# A nanobody against phosphoribosyl-ATP pyrophosphatase

Our target is phosphoribosyl-ATP pyrophosphatase from Alkalilimnicola ehrlichii: MSEQRDILKALAEVLEERRQADPATSYVAKLHHKGLDAILKKVGEEATEAVVAAKGGDRSQVIYETADLWFHSLIMLSACDAGPDDVLAELERRFGLSGIDEKAARNGQ

Our starting binder is this nanobody: QVQLVESGGGLVQAGDSLRLSCAASGRTSGLDWMGWFRQAPGKERERVASIFFDDGDTDYADSVKGRFTISRDNAKRTLYLQMNTLKPEDTAVYYCAAEGRFVLLYWGQGTQVTVSS

This is the structural model for those sequences.
């Protein structure tokens, strides 16, 4: 498994913990306190910012705005009682890797 | 990375006003909120006021409601705390704080406010 998957899991765990923090000094807690519609608005806004960054051609800005989109997507998943592992399992299913333990499929990657 | 620098502290008399400033520099576009905390000698640091950047929501500690006003100037990347009707109990080191994306917390170095009776 990629070390980058471990980072997504670690971030999701922090975001889950921060749901219980003080909404006055935790952005994550504030979004959950405001409810699903507030979270969904942020996901849409960050998606738009990522599109604008890509249109502007600045590689580092594209990476930063995409990270913001992923961040808010993790908050949305948390609000829906899901996490990054659920999304990764679905991607693996579509790619044809679900349930695979075949070493030959892994060795050239 | 974000750097926070406070200014505007000093020695004043009870009943006076002061305005604190906090200049933010660096990657400030990713900040979600800024606020002011204070710490008096021998006491724990406490939240004074906060403001969220997305909707302008503010929150104040009960001890300062009606006397202190938090505000910001997006063009200058500056956070303000207007402190009116100061009391000796307001004596503390005042810190600017901010939260960036991915729950990163930033602190300034602090500015001393001393209110004599």
């Amino acid at each position: 498994m990629s070390e980058q998957r471990d980072i997504l899991k670690a971030l999701a765990e922090v975001l889950e913990e921060r749901r219980q923090a003080d909404p006055a000094t935790s952005y994550v807690a504030k979004l959950h306190h405001k409810g699903l519609d507030a979270i969904l608005k942020k996901v849409g806004e960050e998606a738009t910012e990522a599109v604008v960054a890509a249109k502007g051609g600045d590689r580092s800005q594209v990476i930063y705005e995409t990270a913001d989109l992923w961040f808010h997507s993790l908050i949305m998943l948390s609000a829906c009682d899901a996490g990054p592992d659920d999304v990764l399992a679905e991607l693996e299913r579509r790619f044809g890797l679900s349930g695979i333990d075949e070493k030959a499929a892994r060795n050239g990657q | 990375q974000v750097q926070l620098v406070e200014s505007g502290g000093g020695l004043v008399q009870a009943g006076d006003s002061l305005r604190l400033s906090c200049a933010a520099s660096g990657r400030t576009s990713g900040l979600d909120w800024m606020g002011w905390f204070r710490q008096a000698p021998g006491k724990e640091r406490e939240r004074v006021a906060s403001i969220f950047f997305d909707d302008g929501d503010t929150d104040y500690a009960d001890s300062v409601k009606g006397r202190f006003t938090i505000s910001r100037d997006n063009a200058k990347r500056t956070l303000y705390l207007q402190m009116n009707t100061l009391k000796p109990e307001d004596t503390a080191v005042y810190y600017c704080a901010a939260e960036g994306r991915f729950v990163l917390l930033y602190w300034g170095q602090g500015t001393q406010v001393t209110v004599s009776s």

We number both chains sequentially, without an antibody numbering scheme. The site includes a target loop, D22 through S26, followed by helical Y27, V28, K30 and K34. Other helical stretches supply hydrophobic L11, V14, L15 and F71, along with R18, K42, E45, D68 and H72. Broadly, the nanobody's CDR1 and CDR2 face the loop and lysines, while CDR3 reaches R18 and the hydrophobic patch.

Every structure and binding outcome here is a computational estimate, and none has been measured. Each trial makes replacements in the best design so far, the incumbent, and is judged against it.

## The surface around target Y27

Trial 1 is D32→P in CDR1, where the binder's aspartate lies against target Y27. We log an improvement in predicted affinity, so proline is carried forward. It keeps the Y27 contact, and binder R101 gains a hydrogen bond to target Y64. Meanwhile, binder W33 loses its hydrogen bond to target T25, D54 its salt bridge to target K30, and R101 its contact with target F71. That mixed exchange hardly explains the gain; perhaps an uncharged residue suits the aromatic neighbour better.

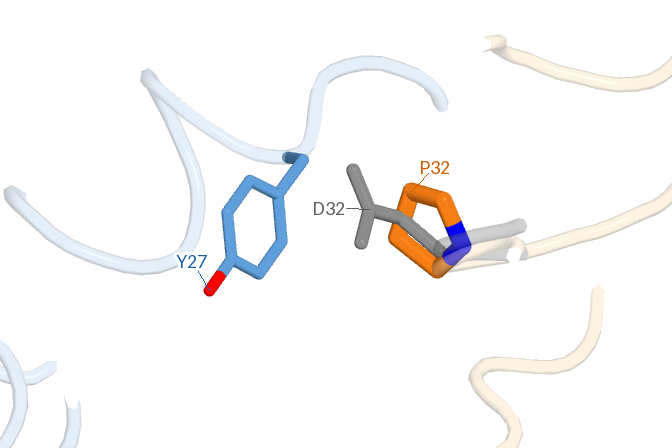
D32→P beside target Y27, with the old side chain gray, the new one orange and target residues blue, as in all the close-ups. Each close-up shows one of several predicted models, with close polar atoms joined by dashes; the description keeps to bonds found in a majority of the models.

Trial 2 is F52→A in CDR2, whose phenylalanine rests against target A24, Y27 and K30. This variant's predicted affinity probably sinks below the incumbent's. Alanine only grazes K30. Binder D54 gains salt bridges to target K30 and K34, but E99 loses its bridge to target R18, and D59 comes near the like charge of target D22. The new ion pairs apparently cannot make up for what is lost with the ring.

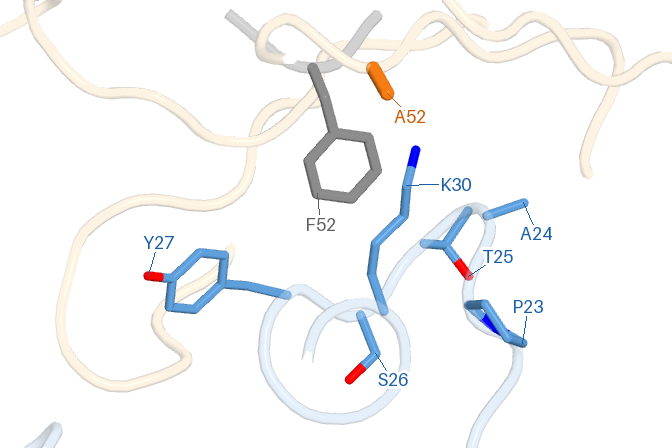
F52→A with target P23 through Y27 and K30.

## CDR2 and CDR3 together

Trial 3 is S50→A/F52→N/E99→D/R101→S. In CDR2, S50 hydrogen-bonds to the backbone of target A24, and F52 covers A24, Y27 and K30. In CDR3, E99 pairs with target R18 and holds Y27, including its backbone, while R101 bonds to target Y64 and D68. Following these replacements, predicted binding is greatly reduced, and the nanobody has no reliable placement. Removing a hydroxyl and a ring while shortening the charged side chains could undo several attachments, but we cannot single out a cause.

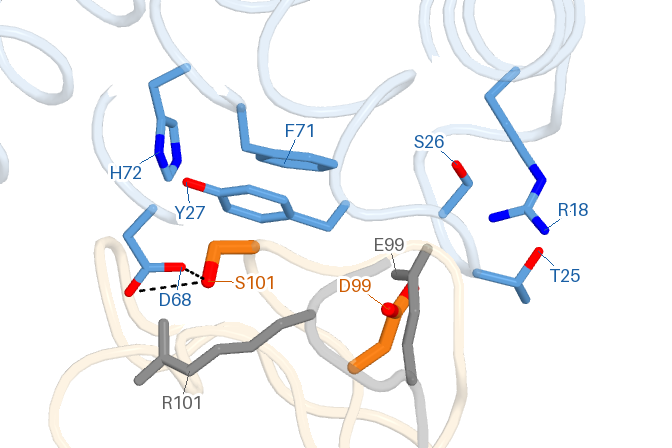
R101→S and E99→D with target R18, T25 through Y27, D68, F71 and H72.

Trial 4 is S29→T/D54→R/D55→S/F102→W. Binder S29 brushes target Y64, D54 brushes K42, D55 forms salt bridges with K30 and K34, and F102 sits against L11, A67 and F71. As a result of these replacements, predicted affinity decreases. The modelled arrangement is too uncertain to yield contacts. Making CDR2 more positive beside target lysines is one plausible cost, and the bulk of tryptophan is another.

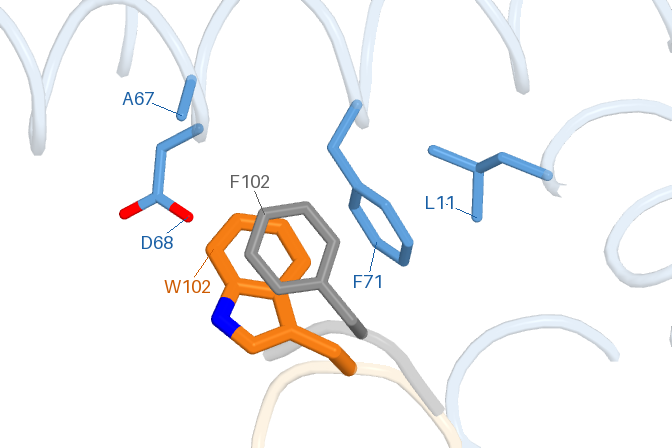
F102→W with target L11, A67, D68 and F71.

## The target loop at A24 and T25

Trial 5 is D59→Y, at a CDR2 position that touches target A24. Against the target, this form is predicted to perform better than the incumbent, and we keep it. Tyrosine still meets A24, binder D57 settles against target K30, and F52 loses touch with target Y27. A ring may offer the small, nonpolar alanine a better surface than a carboxylate does, at least in this background.

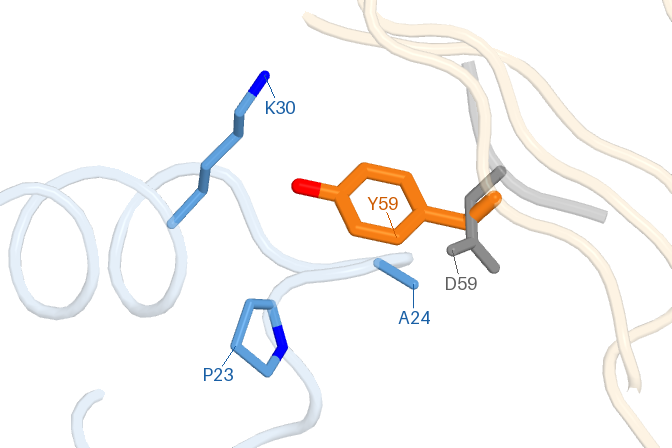
D59→Y with target P23, A24 and K30.

Trial 6 is S50→D/D55→G. The serine bonds to target A24's backbone, and the aspartate pairs with target K30 and K34. Here we log far worse predicted affinity, with no dependable picture of the complex. A carboxylate may fit poorly against the loop backbone, and glycine cannot pair with lysines. Either or both could be responsible.

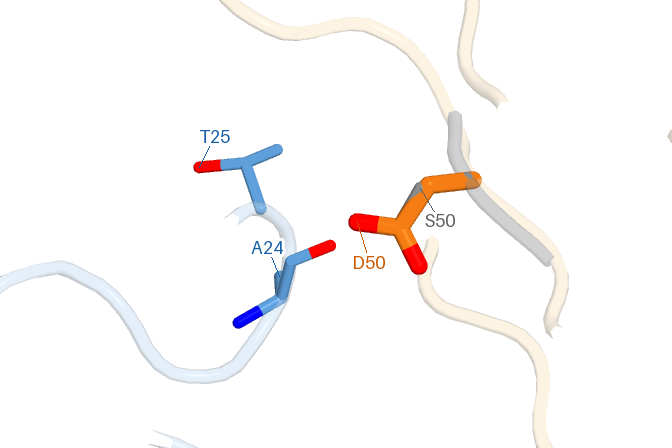
S50→D with target A24 and T25, the variant laid onto the earlier design's pose.

Trial 7 is W33→N/F52→E. Binder W33, in CDR1, lies against target T25, and F52 against P23, A24 and K30. The variant's predicted affinity probably falls far below the incumbent's, and its position on the target is unresolved. Both aromatic faces have given way to smaller polar groups, which presumably leaves the loop poorly supported, even with an acid offered to K30.

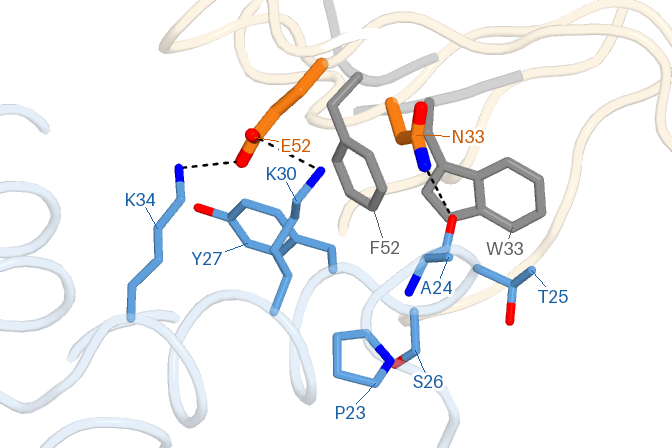
F52→E and W33→N with target P23 through Y27, K30 and K34.

## Target R18 and the neighbouring helices

Trial 8 is E99→K. This CDR3 glutamate forms a salt bridge with target R18, touches Y27 and hydrogen-bonds to its backbone. Following the charge reversal, predicted binding is sharply reduced, and no convincing pose emerges. The likely chemistry is straightforward: lysine brings positive charge toward an arginine and cannot accept a hydrogen bond as the carboxylate can.

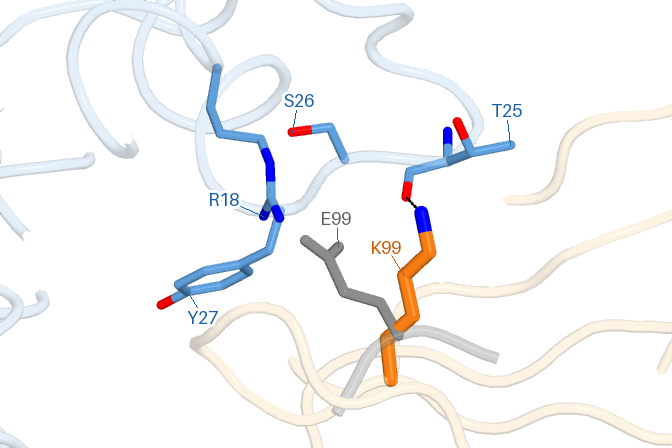
E99→K with target R18, T25, S26 and Y27.

Trial 9 is S29→D/P32→S/D54→E/F102→Y. Binder S29 has no persistent target contact, P32 touches target Y27, D54 skims K34, and F102 rests on F71. As a result of this set, predicted affinity increases, and all four replacements enter the incumbent.

D29 still has no regular partner, and S32 keeps the Y27 contact. The longer E54 reaches target K42 for a salt bridge, though it also approaches acidic E45. Y102 spreads across target Y27, D68, F71 and H72. Binder W33 regains its bond to T25's backbone, while R101 lets go of target Y64 and D68. Tyrosine's ring and hydroxyl plausibly suit this partly aromatic, partly polar patch, but the credit belongs to the set.

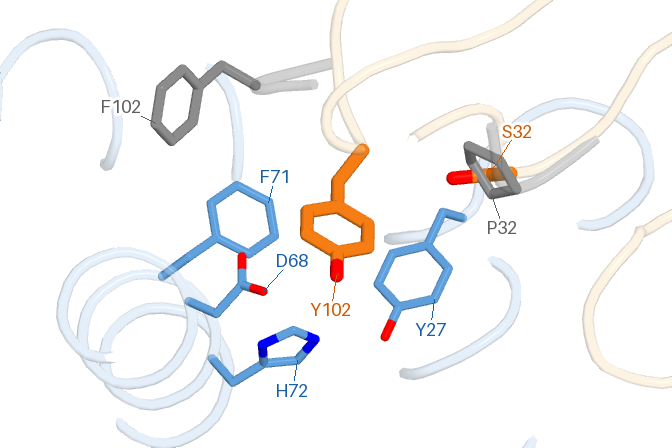
F102→Y and P32→S with target Y27, D68, F71 and H72, the old binder laid onto the new pose.

## The flanks of the site, A24 and V14

Trial 10 is Y59→D, restoring the original residue where tyrosine touches target A24. This form is predicted to perform about on a par with the incumbent, so tyrosine stays. Aspartate also touches A24, and the shifts from trial 5 reverse: binder F52 regains target Y27, and D57 no longer leans on K30. Tyrosine's earlier advantage seems to depend on the surrounding sequence, and these contacts do not tell us why.

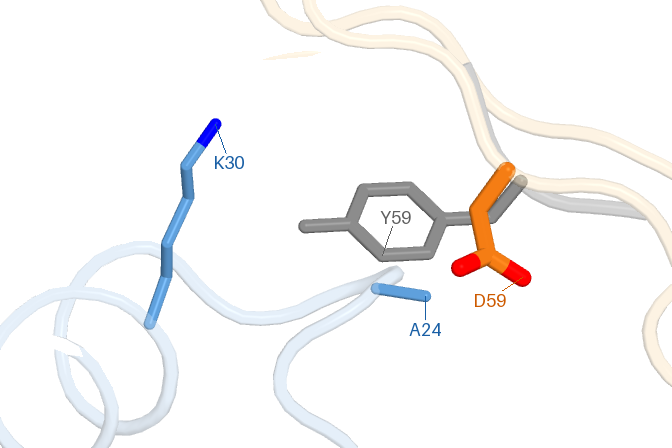
Y59→D with target A24 and K30.

Trial 11 is V103→K in CDR3. The valine nestles against target V14 and F71, and its backbone hydrogen-bonds to R18. We log a drop in predicted affinity. Lysine touches V14 and R18 but gives up F71 and the backbone bond, while binder R101 recovers its bond to target Y64. A flexible, positive side chain is probably a poor match for a hydrophobic patch bordered by arginine.

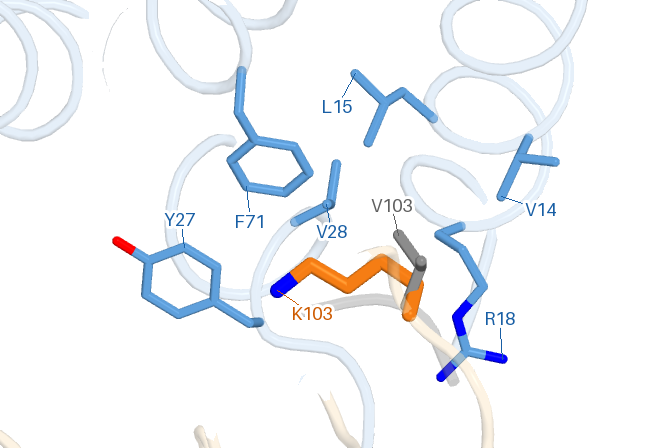
V103→K with target V14, L15, R18, Y27, V28 and F71.

## The aromatic residues facing the loop

Trial 12 is W33→H. The tryptophan lies against target T25 and hydrogen-bonds to its backbone. This variant's predicted affinity probably drops well below the incumbent's, by a large margin. Histidine still touches T25 but makes no such bond, and binder F52 and E99 gain contact with target Y27. Remember that trial 1 lost the same bond and still came out ahead, so the size and shape of tryptophan's ring system likely matter too.

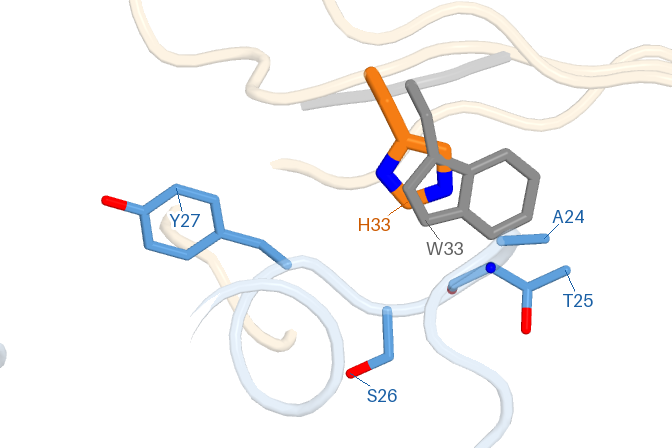
W33→H with target A24 through Y27.

Trial 13 is W33→S/F52→I/Y59→D/V103→W. Binder W33 holds target T25, F52 meets A24, S26 and K30, Y59 touches A24, and V103 engages V14, F71 and R18. Following these replacements, predicted binding is much reduced, and the model cannot place the nanobody with any assurance. Y59→D alone was roughly neutral, so suspicion falls on the other lost rings and the bulk added at 103, without separating them.

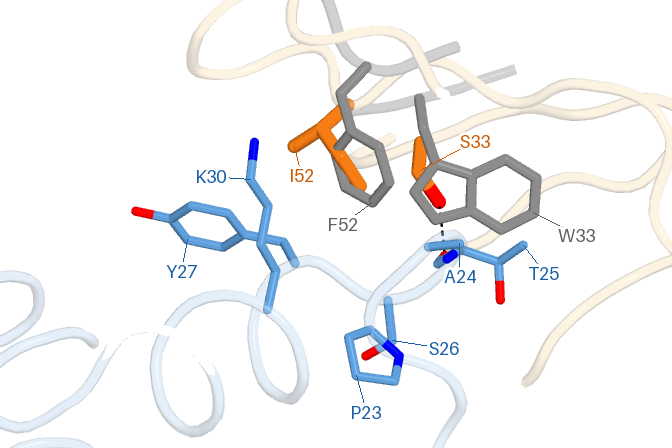
F52→I and W33→S with target P23 through Y27 and K30.

Trial 14 is F52→V, on the ring that spans target A24, S26 and K30. As a result, predicted affinity decreases. Valine reaches only K30. Binder Y59 gains a hydrogen bond to that lysine, but D57 stops resting against it, and E54 leaves target K42 and E45. Taken with alanine in trial 2, this suggests that being nonpolar is not enough: the position needs phenylalanine's reach.

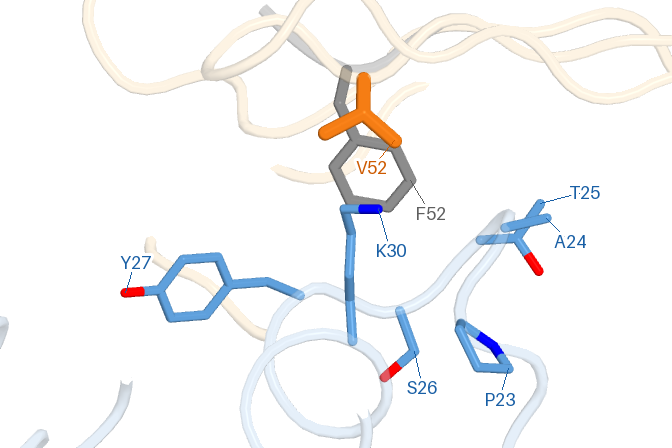
F52→V with target P23 through Y27 and K30.

## From the loop backbone to CDR3's partners

Trial 15 is S50→R, where the binder's serine hydrogen-bonds to target A24's backbone. This form is predicted to perform far worse than the incumbent. Arginine keeps a bond to that backbone and adds contact with A24. Binder Y59 loses A24, F52 trades target S26 for Y27, and E54 settles against target K42. These contacts do not explain so large a loss, though crowding in a space suited to serine is a reasonable guess.

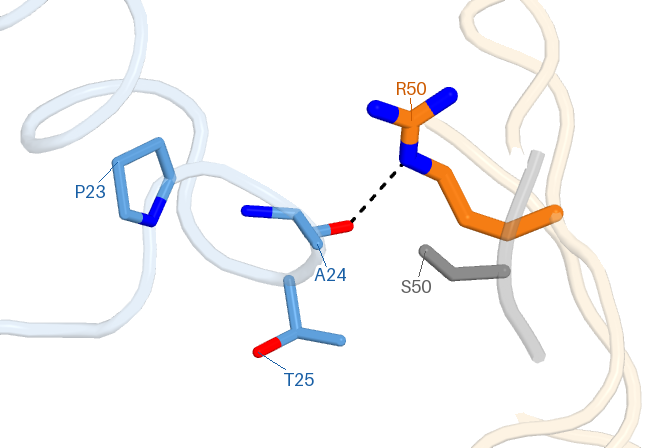
S50→R with target P23, A24 and T25.

Trial 16 is R101→S/V103→I. By now, binder R101 only brushes target F71, while V103 sits against V14 and F71 and bonds through its backbone to R18. We log improved predicted affinity and carry both replacements forward. Serine also just brushes F71, and isoleucine keeps valine's partners, so the contacts reveal no clear cause. Isoleucine may fill the hydrophobic patch more fully, or shedding an underused arginine may help. Notice that R101→S also appeared in trial 3, with different companions and while the arginine still held D68.

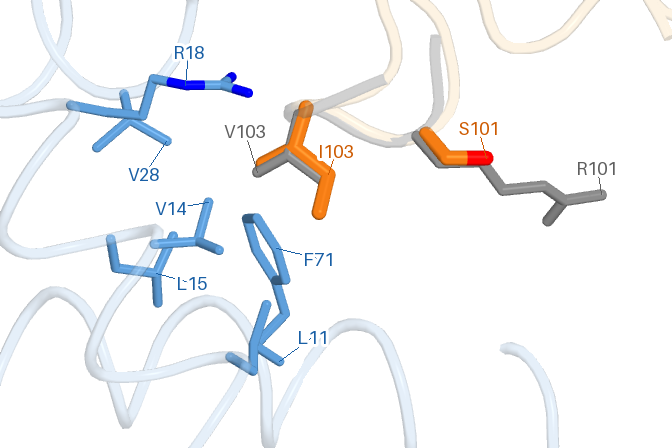
V103→I and R101→S with target L11, V14, L15, R18, V28 and F71.

Trial 17 is E99→L. The binder's glutamate pairs with target R18, touches S26 and bonds to Y27's backbone. The variant's predicted affinity probably ends up far beneath the incumbent's. Leucine touches Y27 but can make neither polar interaction. Framework F37 also loses target T25, and binder Y102 loses a hydrogen bond to target D68. Since a neutral side chain fares badly here, as lysine did, the carboxylate itself appears important.

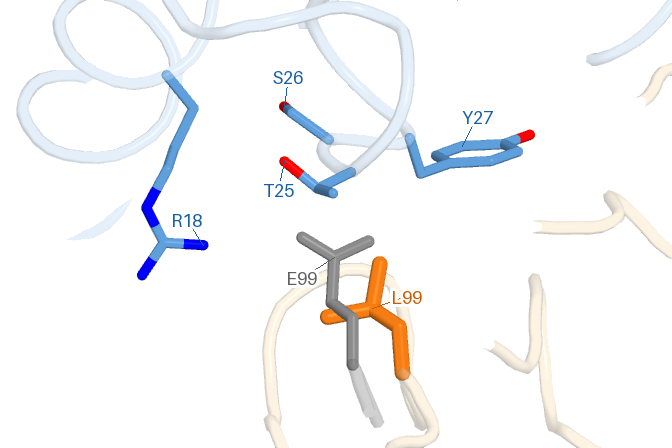
E99→L with target R18, T25, S26 and Y27.

## The whole interface

The best design overall comes from trial 16: QVQLVESGGGLVQAGDSLRLSCAASGRTDGLSWMGWFRQAPGKERERVASIFFEDGDTYYADSVKGRFTISRDNAKRTLYLQMNTLKPEDTAVYYCAAEGSYILLYWGQGTQVTVSS

Relative to the start, it carries S29→D/D32→S/D54→E/D59→Y/R101→S/F102→Y/V103→I. It is predicted to bind far better, and its interface is modelled with confidence.

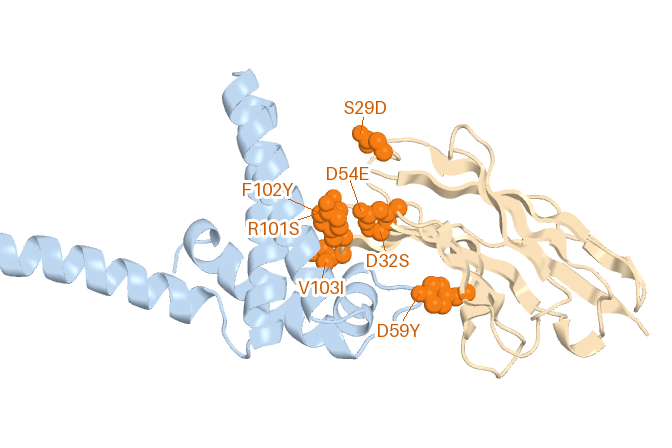
The final complex, with the target pale blue, the binder pale orange and side chains that differ from the start as orange spheres.

So what does this target want? At its loop, the predictions favor large aromatics beside a small hydrogen-bonding residue: binder W33 on T25, F52 across A24, S26 and K30, and S50 at A24's backbone. The nanobody's framework adds support, with F37 on T25 and R47 pairing with target D22.

They also favor acids facing the target's positive charges. The clearest case is binder E99, which links R18 to Y27's backbone. Binder E54, D55 and D57 meet the lysines K42, K34 and K30, although their individual worth is untested. On the helices, the favored design puts a branched hydrophobe at 103 against V14 and F71, and tyrosine at 102 across Y27, D68, F71 and H72. Positions 32, 59 and 101 appear more accommodating.

The predictions argue against shrinking the rings at 33 and 52, removing or reversing the charge at 99, and placing long, positive side chains at 50 or 103.